Target, a SnoaL-like domain: MQKNIGSVNNAKQVVMSFVEALGNQDYKSARSYASDNMSFLGPLASHDSADAYFKDMERLRLPKFEIKKVVADGNDVCLFYDLNVGTPPVAVFVCGWYHVNDEGKISSLRVVFDPRHFLQQQQQKK

Starting binder, a nanobody (VHH): DVQLVESGGGLVQAGGSLRLSCAASGFTFSDYIMYWGRQAPGKGREWVSGISPKEGITAYASSVKGRFTISRDNAKNTLYLQMNNLKPEDTALYYCARLDFTGVFPSRDSGVHWGQGTQVTVSS

Computed backbone of the complex, before any changes:
Amino acid sequence: MQKNIGSVNNAKQVVMSFVEALGNQDYKSARSYASDNMSFLGPLASHDSADAYFKDMERLRLPKFEIKKVVADGNDVCLFYDLNVGTPPVAVFVCGWYHVNDEGKISSLRVVFDPRHFLQQQQQKK
Amino acid sequence: DVQLVESGGGLVQAGGSLRLSCAASGFTFSDYIMYWGRQAPGKGREWVSGISPKEGITAYASSVKGRFTISRDNAKNTLYLQMNNLKPEDTALYYCARLDFTGVFPSRDSGVHWGQGTQVTVSS
């Protein structure tokens, strides 16, 4: 049985609103889409709570996400995007997998990207 | 506070192997990217290898790739460098280092906290 259009759009819309808020440095709005115990897993960090995740996001001040593709299957949403991050900035292609719980909050987030540029000591000096 | 203490250096013949260890204290080891670096006589310090805090993702200088393996044991607060097929040009003082940054991406102004080093000497 196919979920109604409102339900599918709701999970996708929650995730799109979340990443839009992050890209605008609107962390209060972004936080409102996350459950308190949201888990995060990425190549260079993990967090077991939304508060821990947002402490990192507030420091990073991510720019706008350049969304390339969105795929949704029920309450699971995958985003494929480019993001200019780090210091100095480097473009990374990221896949993010979001799960939206029955309360309409993101409860887990796993991101995949190639982190090897960031594992090297900065070679270029002035 | 932050302390990085390297061990396991020594004299080894070309083609031989050594495993370096770095005991870390004074910080939450599992939160930090860790490096190995080295300094040969009369040269500047060079980055050798890096490892992610928890996911086991690694990177290597081209000169050591395929011969050296970085690893960590977060339960023991210890960083390792397995060095195989050693060459005379690997002779250097080897340093454990912590990138002074946590999170998804390092900043451009991230400092590096270096240990005192352990000597590796590779003879012909």

The site comprised target residues around P43 and L44, a helix bearing D56, R59 and L60, and the segment from F113 to Q122. In the starting model, binder F105 in CDR3 lay against a hydrophobic patch formed by target L60, V85, F113 and F118. Binder I33, I57 and A59 gathered around target L119, while binder Y35 and W47 met target Q120 and Q121.

Every structure and effect reported here came from a computed model of the interface, not from measurement. Residues are numbered sequentially along each chain rather than by an antibody scheme. All replacements were made in the binder, and each trial was compared with its parent, the best design up to that point.

In trial 1, I57→V in CDR2 left the predicted affinity essentially unchanged. Isoleucine had touched target P43, P115 and L119; valine, one carbon smaller, kept the latter two. The hydrogen bond from binder K54 to target S46 also disappeared, so neither lost contact seemed essential in this setting. The starting design remained the parent.

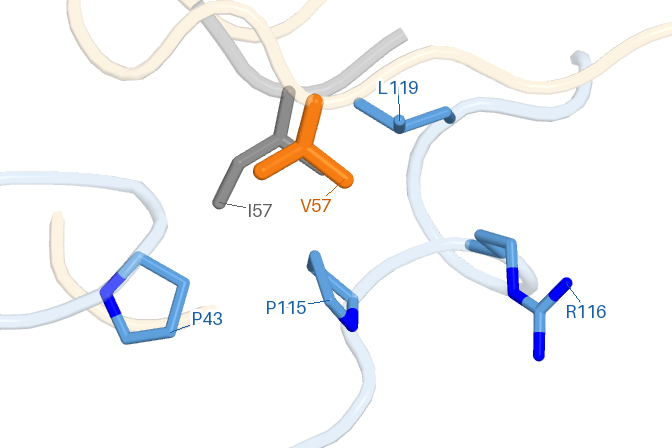
I57→V beside target P43, P115, R116 and L119, with the old side chain in gray, the new one in orange and target residues in blue. The close-ups each come from a single predicted structure, whose polar contacts are dashed; the discussion ignores those that don't recur across predictions.

Trial 2 combined I33→L/F105→Y, and the variant was predicted to bind far more weakly. In the parent, I33 of CDR1 rested on target L44 and L119, and F105 occupied the hydrophobic patch. The variant could not be placed reliably. Burying a tyrosine hydroxyl among nonpolar side chains may have been costly, but the altered branching at position 33 could also have contributed.

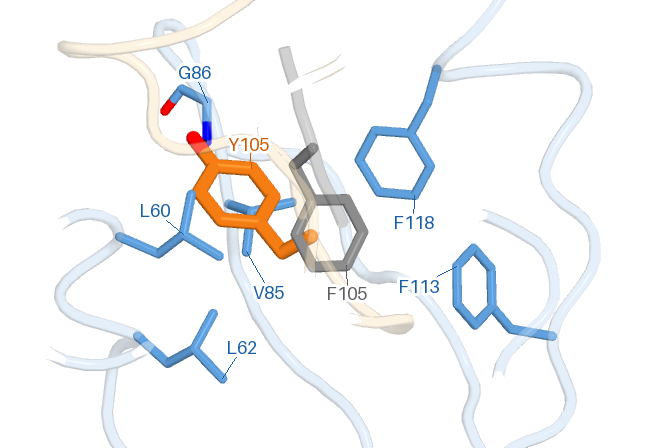
F105→Y among target L60, L62, V85, F113 and F118.

For A59→V/F105→W in trial 3, the predicted effect was strongly negative. Both replacements enlarged residues already in contact with the target: A59 of CDR2 against target L119, and F105 against the hydrophobic patch. Crowding at either place was plausible, although no dependable complex emerged to show it and the two effects could not be separated.

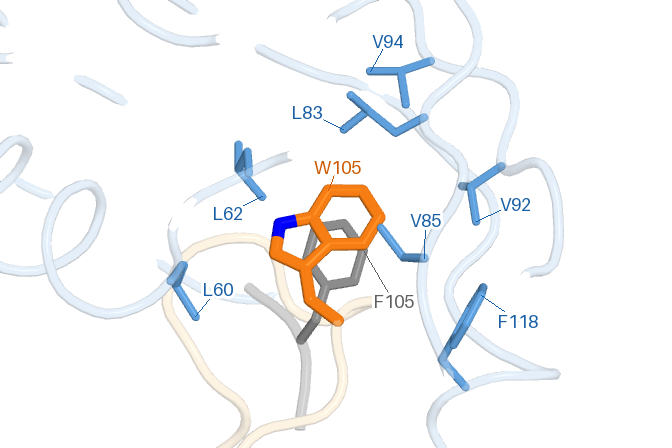
F105→W with target L60, L62, L83, V85 and F118.

Trial 4 introduced G103→A in CDR3, and the predicted affinity was much lower. The glycine had only grazed target L44, A45, D56 and R59, yet adding a methyl group left the binding mode unresolved. Glycine fits tight spaces and permits backbone angles unfavorable to other residues, and the loop may have needed either property here.

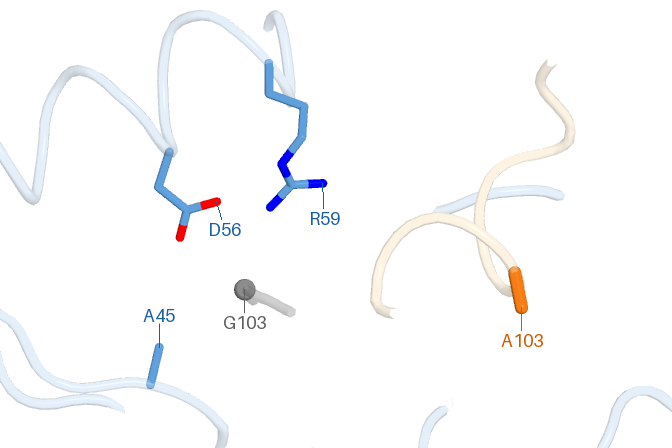
G103→A, with the variant superimposed on the parent's pose, near target A45, D56 and R59.

The trial 5 variant, F101→W/R108→P, was expected to be a stronger binder. At position 101 of CDR3, phenylalanine had lain against target R59, whereas the larger indole reached both R59 and L60. Farther along the loop, arginine had leaned on target T87, and proline only brushed G86 and T87. Broader packing, a stiffer loop or both could have accounted for the gain. This variant became the parent.

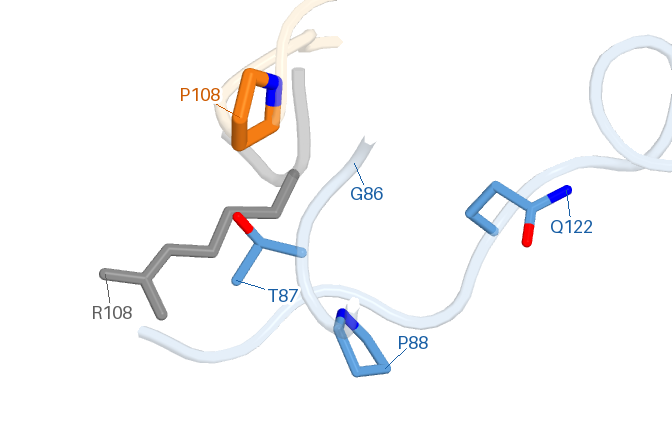
R108→P near target G86, T87, P88 and Q122.

In trial 6, P108→G had a large negative predicted effect. Glycine exchanged proline's light contacts for a marginal one with target K125, and the binder shifted on the site. Binder Y35 moved from target Q120 and Q121 to Q122, and binder W47 lost a hydrogen bond to the backbone of target L119. New contacts, including binder W101 with target L44, did not compensate. Since proline itself had touched so little, its value probably lay in shaping CDR3.

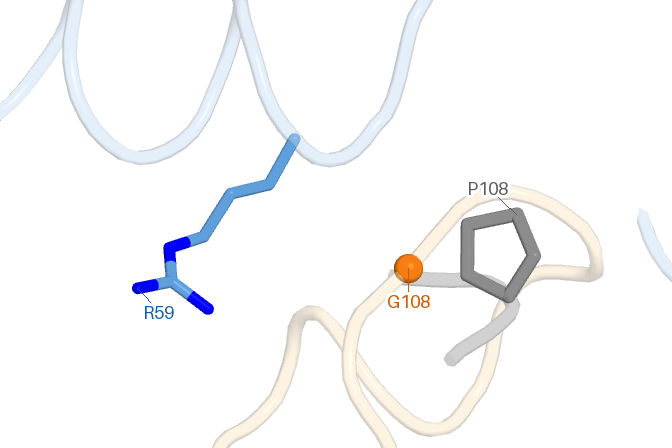
P108→G, with the parent superimposed on the variant's pose and target R59 drawn.

With V104→G in trial 7, the nanobody was predicted to bind more tightly. This CDR3 valine had contacted target F40 and M57 and made a backbone hydrogen bond to target D56; glycine merely skimmed target L44, A45 and L60. Binder I33, Y35 and W47 also gave up some contact. In CDR2, however, S52 now met target L119, and E55 reached target L41 and formed a salt bridge with target R110. Removing the side chain may have let the binder settle differently across the site. G104 was carried forward.

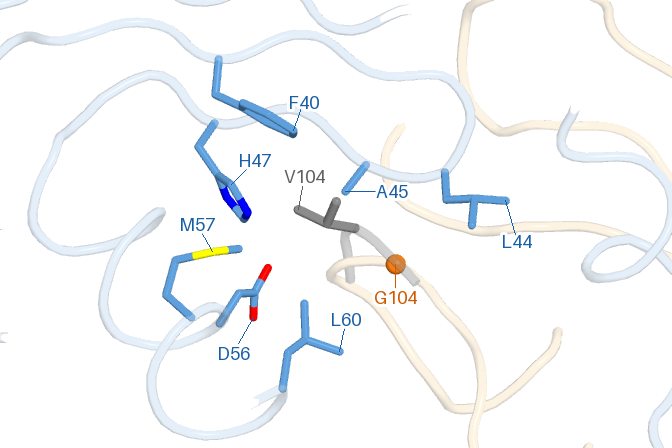
V104→G amid target F40, L44, A45, D56, M57 and L60.

Trial 8 tested E55→G in CDR2, which was expected to give a much weaker binder. The contacts with target L41 and R110 vanished, and glycine made no consistent ones of its own. Binder I33, Y35 and W47 regained what they had lost in trial 7, but other contacts lapsed, including binder S52 with target L119 and binder W101 with target R59. A side chain at position 55 seemed to help seat this edge of the interface.

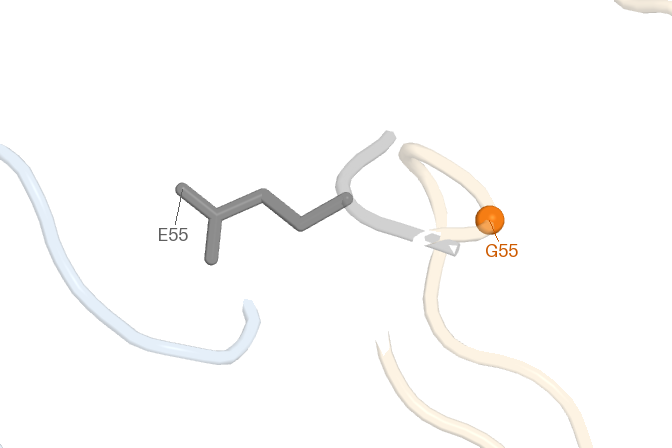
E55→G, with the parent superimposed on the variant's pose and no target residue near enough to draw.

Predicted affinity was far lower after G50→H in trial 9. This CDR2 glycine had made only glancing contact with target L119, and the histidine variant had no well-defined position on the target. An imidazole ring may have intruded on the space that L119 occupied between neighboring binder side chains.

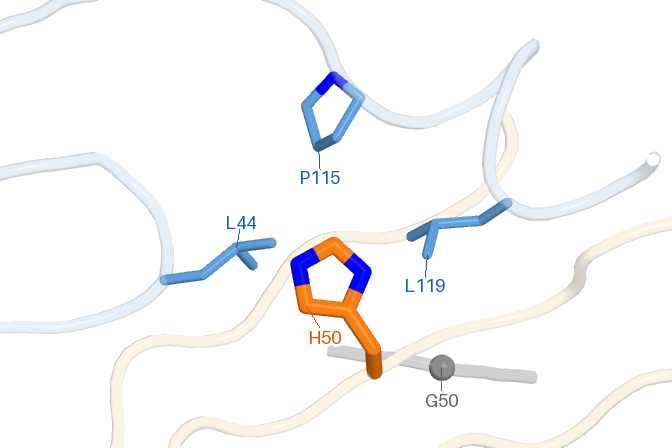
G50→H beside target L44, P115 and L119.

In trial 10, the S52→M variant was predicted to bind much more weakly. The small CDR2 serine had sat directly against target L119. Although methionine is chemically suited to a leucine partner, its length may have been excessive here. That remained an inference, because the modelled complex was too uncertain to interpret.

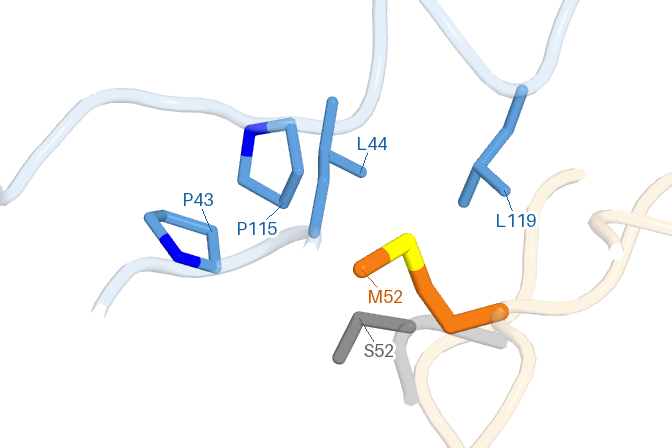
S52→M with target P43, L44, P115 and L119.

Trial 11 made the CDR1 replacement Y35→L, with a strongly negative predicted effect. Tyrosine had lain against target Q120 and Q121, whereas no trustworthy contacts could be assigned to leucine. A shorter aliphatic side chain, lacking both the flat ring and the hydroxyl, was probably a poor match for this polar stretch.

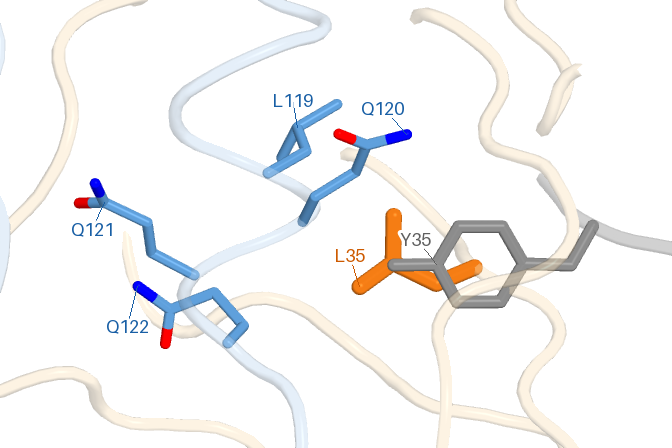
Y35→L alongside target L119, Q120, Q121 and Q122.

The pair I33→T/T102→E in trial 12 was expected to make a far weaker binder. Binder I33 had covered part of target L119, and the backbone of T102 in CDR3 had hydrogen-bonded to target R59. The variant found no convincing placement, so there was no evidence that glutamate paired with that arginine. Reduced hydrophobic packing at position 33 or a disturbed CDR3 could each have been responsible.

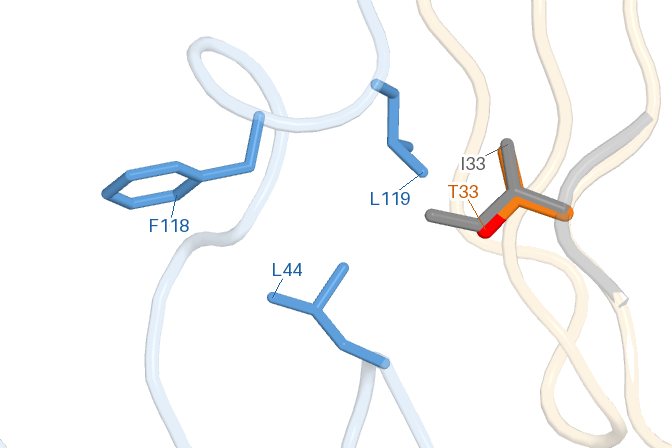
I33→T, with the variant superimposed on the parent's pose, near target L44, F118 and L119.

In trial 13, I51→R/W101→V gave a much lower predicted affinity. I51 of CDR2 had scarcely reached target L119, while W101 had rested on target R59. Valine offered much less surface for that contact, and a charge at position 51 may have disrupted the nanobody's own packing. Without a reliable complex or the single replacements, the cause stayed open.

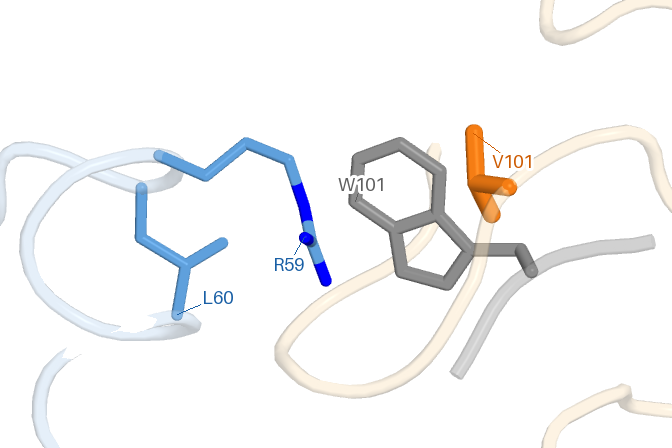
W101→V next to target R59 and L60.

The predicted effect of E55→Q in trial 14 was positive. Glutamate's contact with target L41 and its salt bridge to target R110 gave way to a hydrogen bond from glutamine to the backbone of target G42. Binder W47 recovered its hydrogen bond to the backbone of target L119, binder A59 closed on that leucine, and binder F105 reached target L83. An amide can donate as well as accept hydrogen bonds and is cheaper to desolvate than a carboxylate, which may have outweighed the lost charge pair. Q55 joined W101, G104 and P108 in the parent.

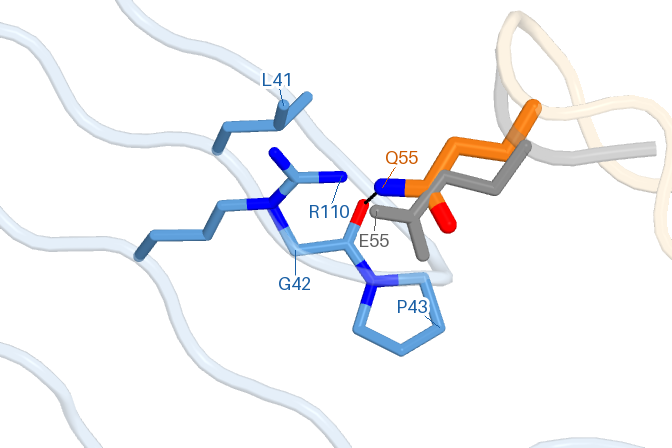
E55→Q beside target L41, G42, P43 and R110.

Trial 15 paired T58→E/G104→K, and the result was predicted to bind far more weakly. T58 of CDR2 had lightly touched target R116 and L119, but glutamate held no lasting contact. G104 had made a backbone hydrogen bond to target D56 in this parent, whereas lysine only grazed target R59 and L60. The binder shifted, and its F105 lost target L83 and F113. Bulk and positive charge near target R59 were a plausible cause, though T58→E could not be excluded.

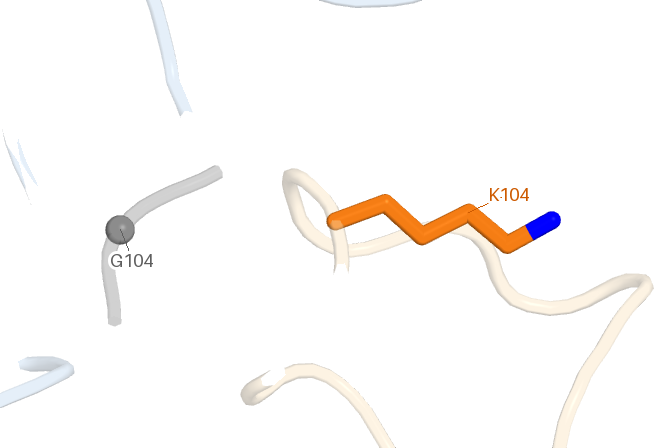
G104→K, with the parent superimposed on the variant's pose and no target residue within drawing range.

In trial 16, G104→V restored the starting residue, and the predicted affinity was lower. Valine kept the backbone hydrogen bond to target D56 and again contacted target F40 and M57, while binder I33 and Y35 gained some packing. However, hydrogen bonds from binder Y35 to the target Q120 backbone and from binder K54 to target S46 were lost, as was the contact of binder F105 with target L44. Together with trial 7, this suggested that valine's local packing came at the expense of the overall fit.

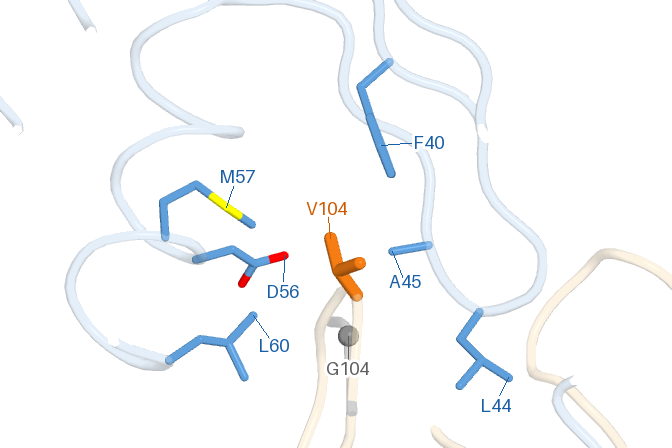
G104→V amid target F40, L44, A45, D56, M57 and L60.

The S52→F/P108→M variant of trial 17 was expected to be a much weaker binder. In the parent, S52 lay at the fringe of target P43 and L119, and P108 rested on target Q122. The variant's orientation was uncertain. Added bulk at position 52 and loss of proline's restraint were both credible explanations, consistent with trials 10 and 6, respectively.

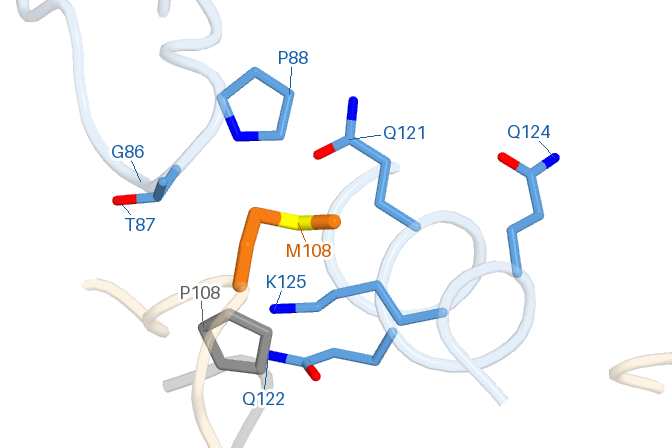
P108→M near target G86, T87, P88, Q121 and Q122.

The best design was that of trial 14, which carried E55→Q/F101→W/V104→G/R108→P and was predicted to bind far more tightly than the starting nanobody.

Final binder: DVQLVESGGGLVQAGGSLRLSCAASGFTFSDYIMYWGRQAPGKGREWVSGISPKQGITAYASSVKGRFTISRDNAKNTLYLQMNNLKPEDTALYYCARLDWTGGFPSPDSGVHWGQGTQVTVSS

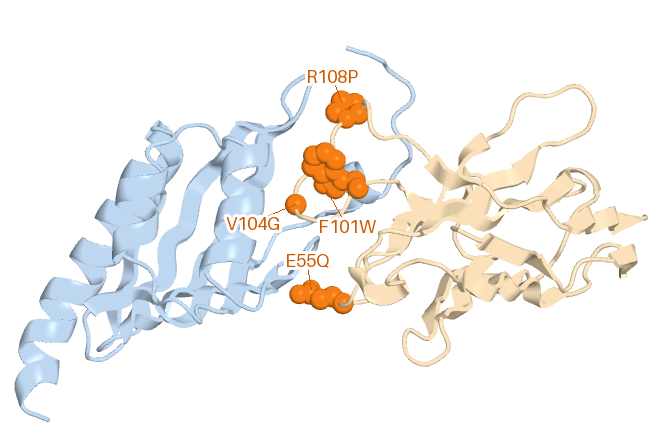
The whole final complex, with the target in pale blue, the binder in pale orange and side chains that differ from the start as orange spheres.

Overall, the predictions favored a binder built around two hydrophobic contacts. In one, binder F105 lay against target L44, L60, L62, L83, V85, F113 and F118; tyrosine and tryptophan fared poorly there, although each was tested only alongside another replacement. In the other, nonpolar binder I33, W47, I57 and A59 surrounded target L119, with valine tolerated at 57 and small residues preferred at 50 and 52. Around these, the models favored tyrosine at binder position 35 against target Q120 and Q121, and a neutral amide at 55 facing the backbone of target G42. In CDR3 they favored glycine at 103 and 104, proline at 108 and an aromatic residue at 101 over target R59 and L60, with the loop backbone hydrogen-bonding to target D56 and R59. They argued against enlarging binder positions 50, 52, 103 or 104, placing leucine at 35, or introducing glycine at 55 or 108.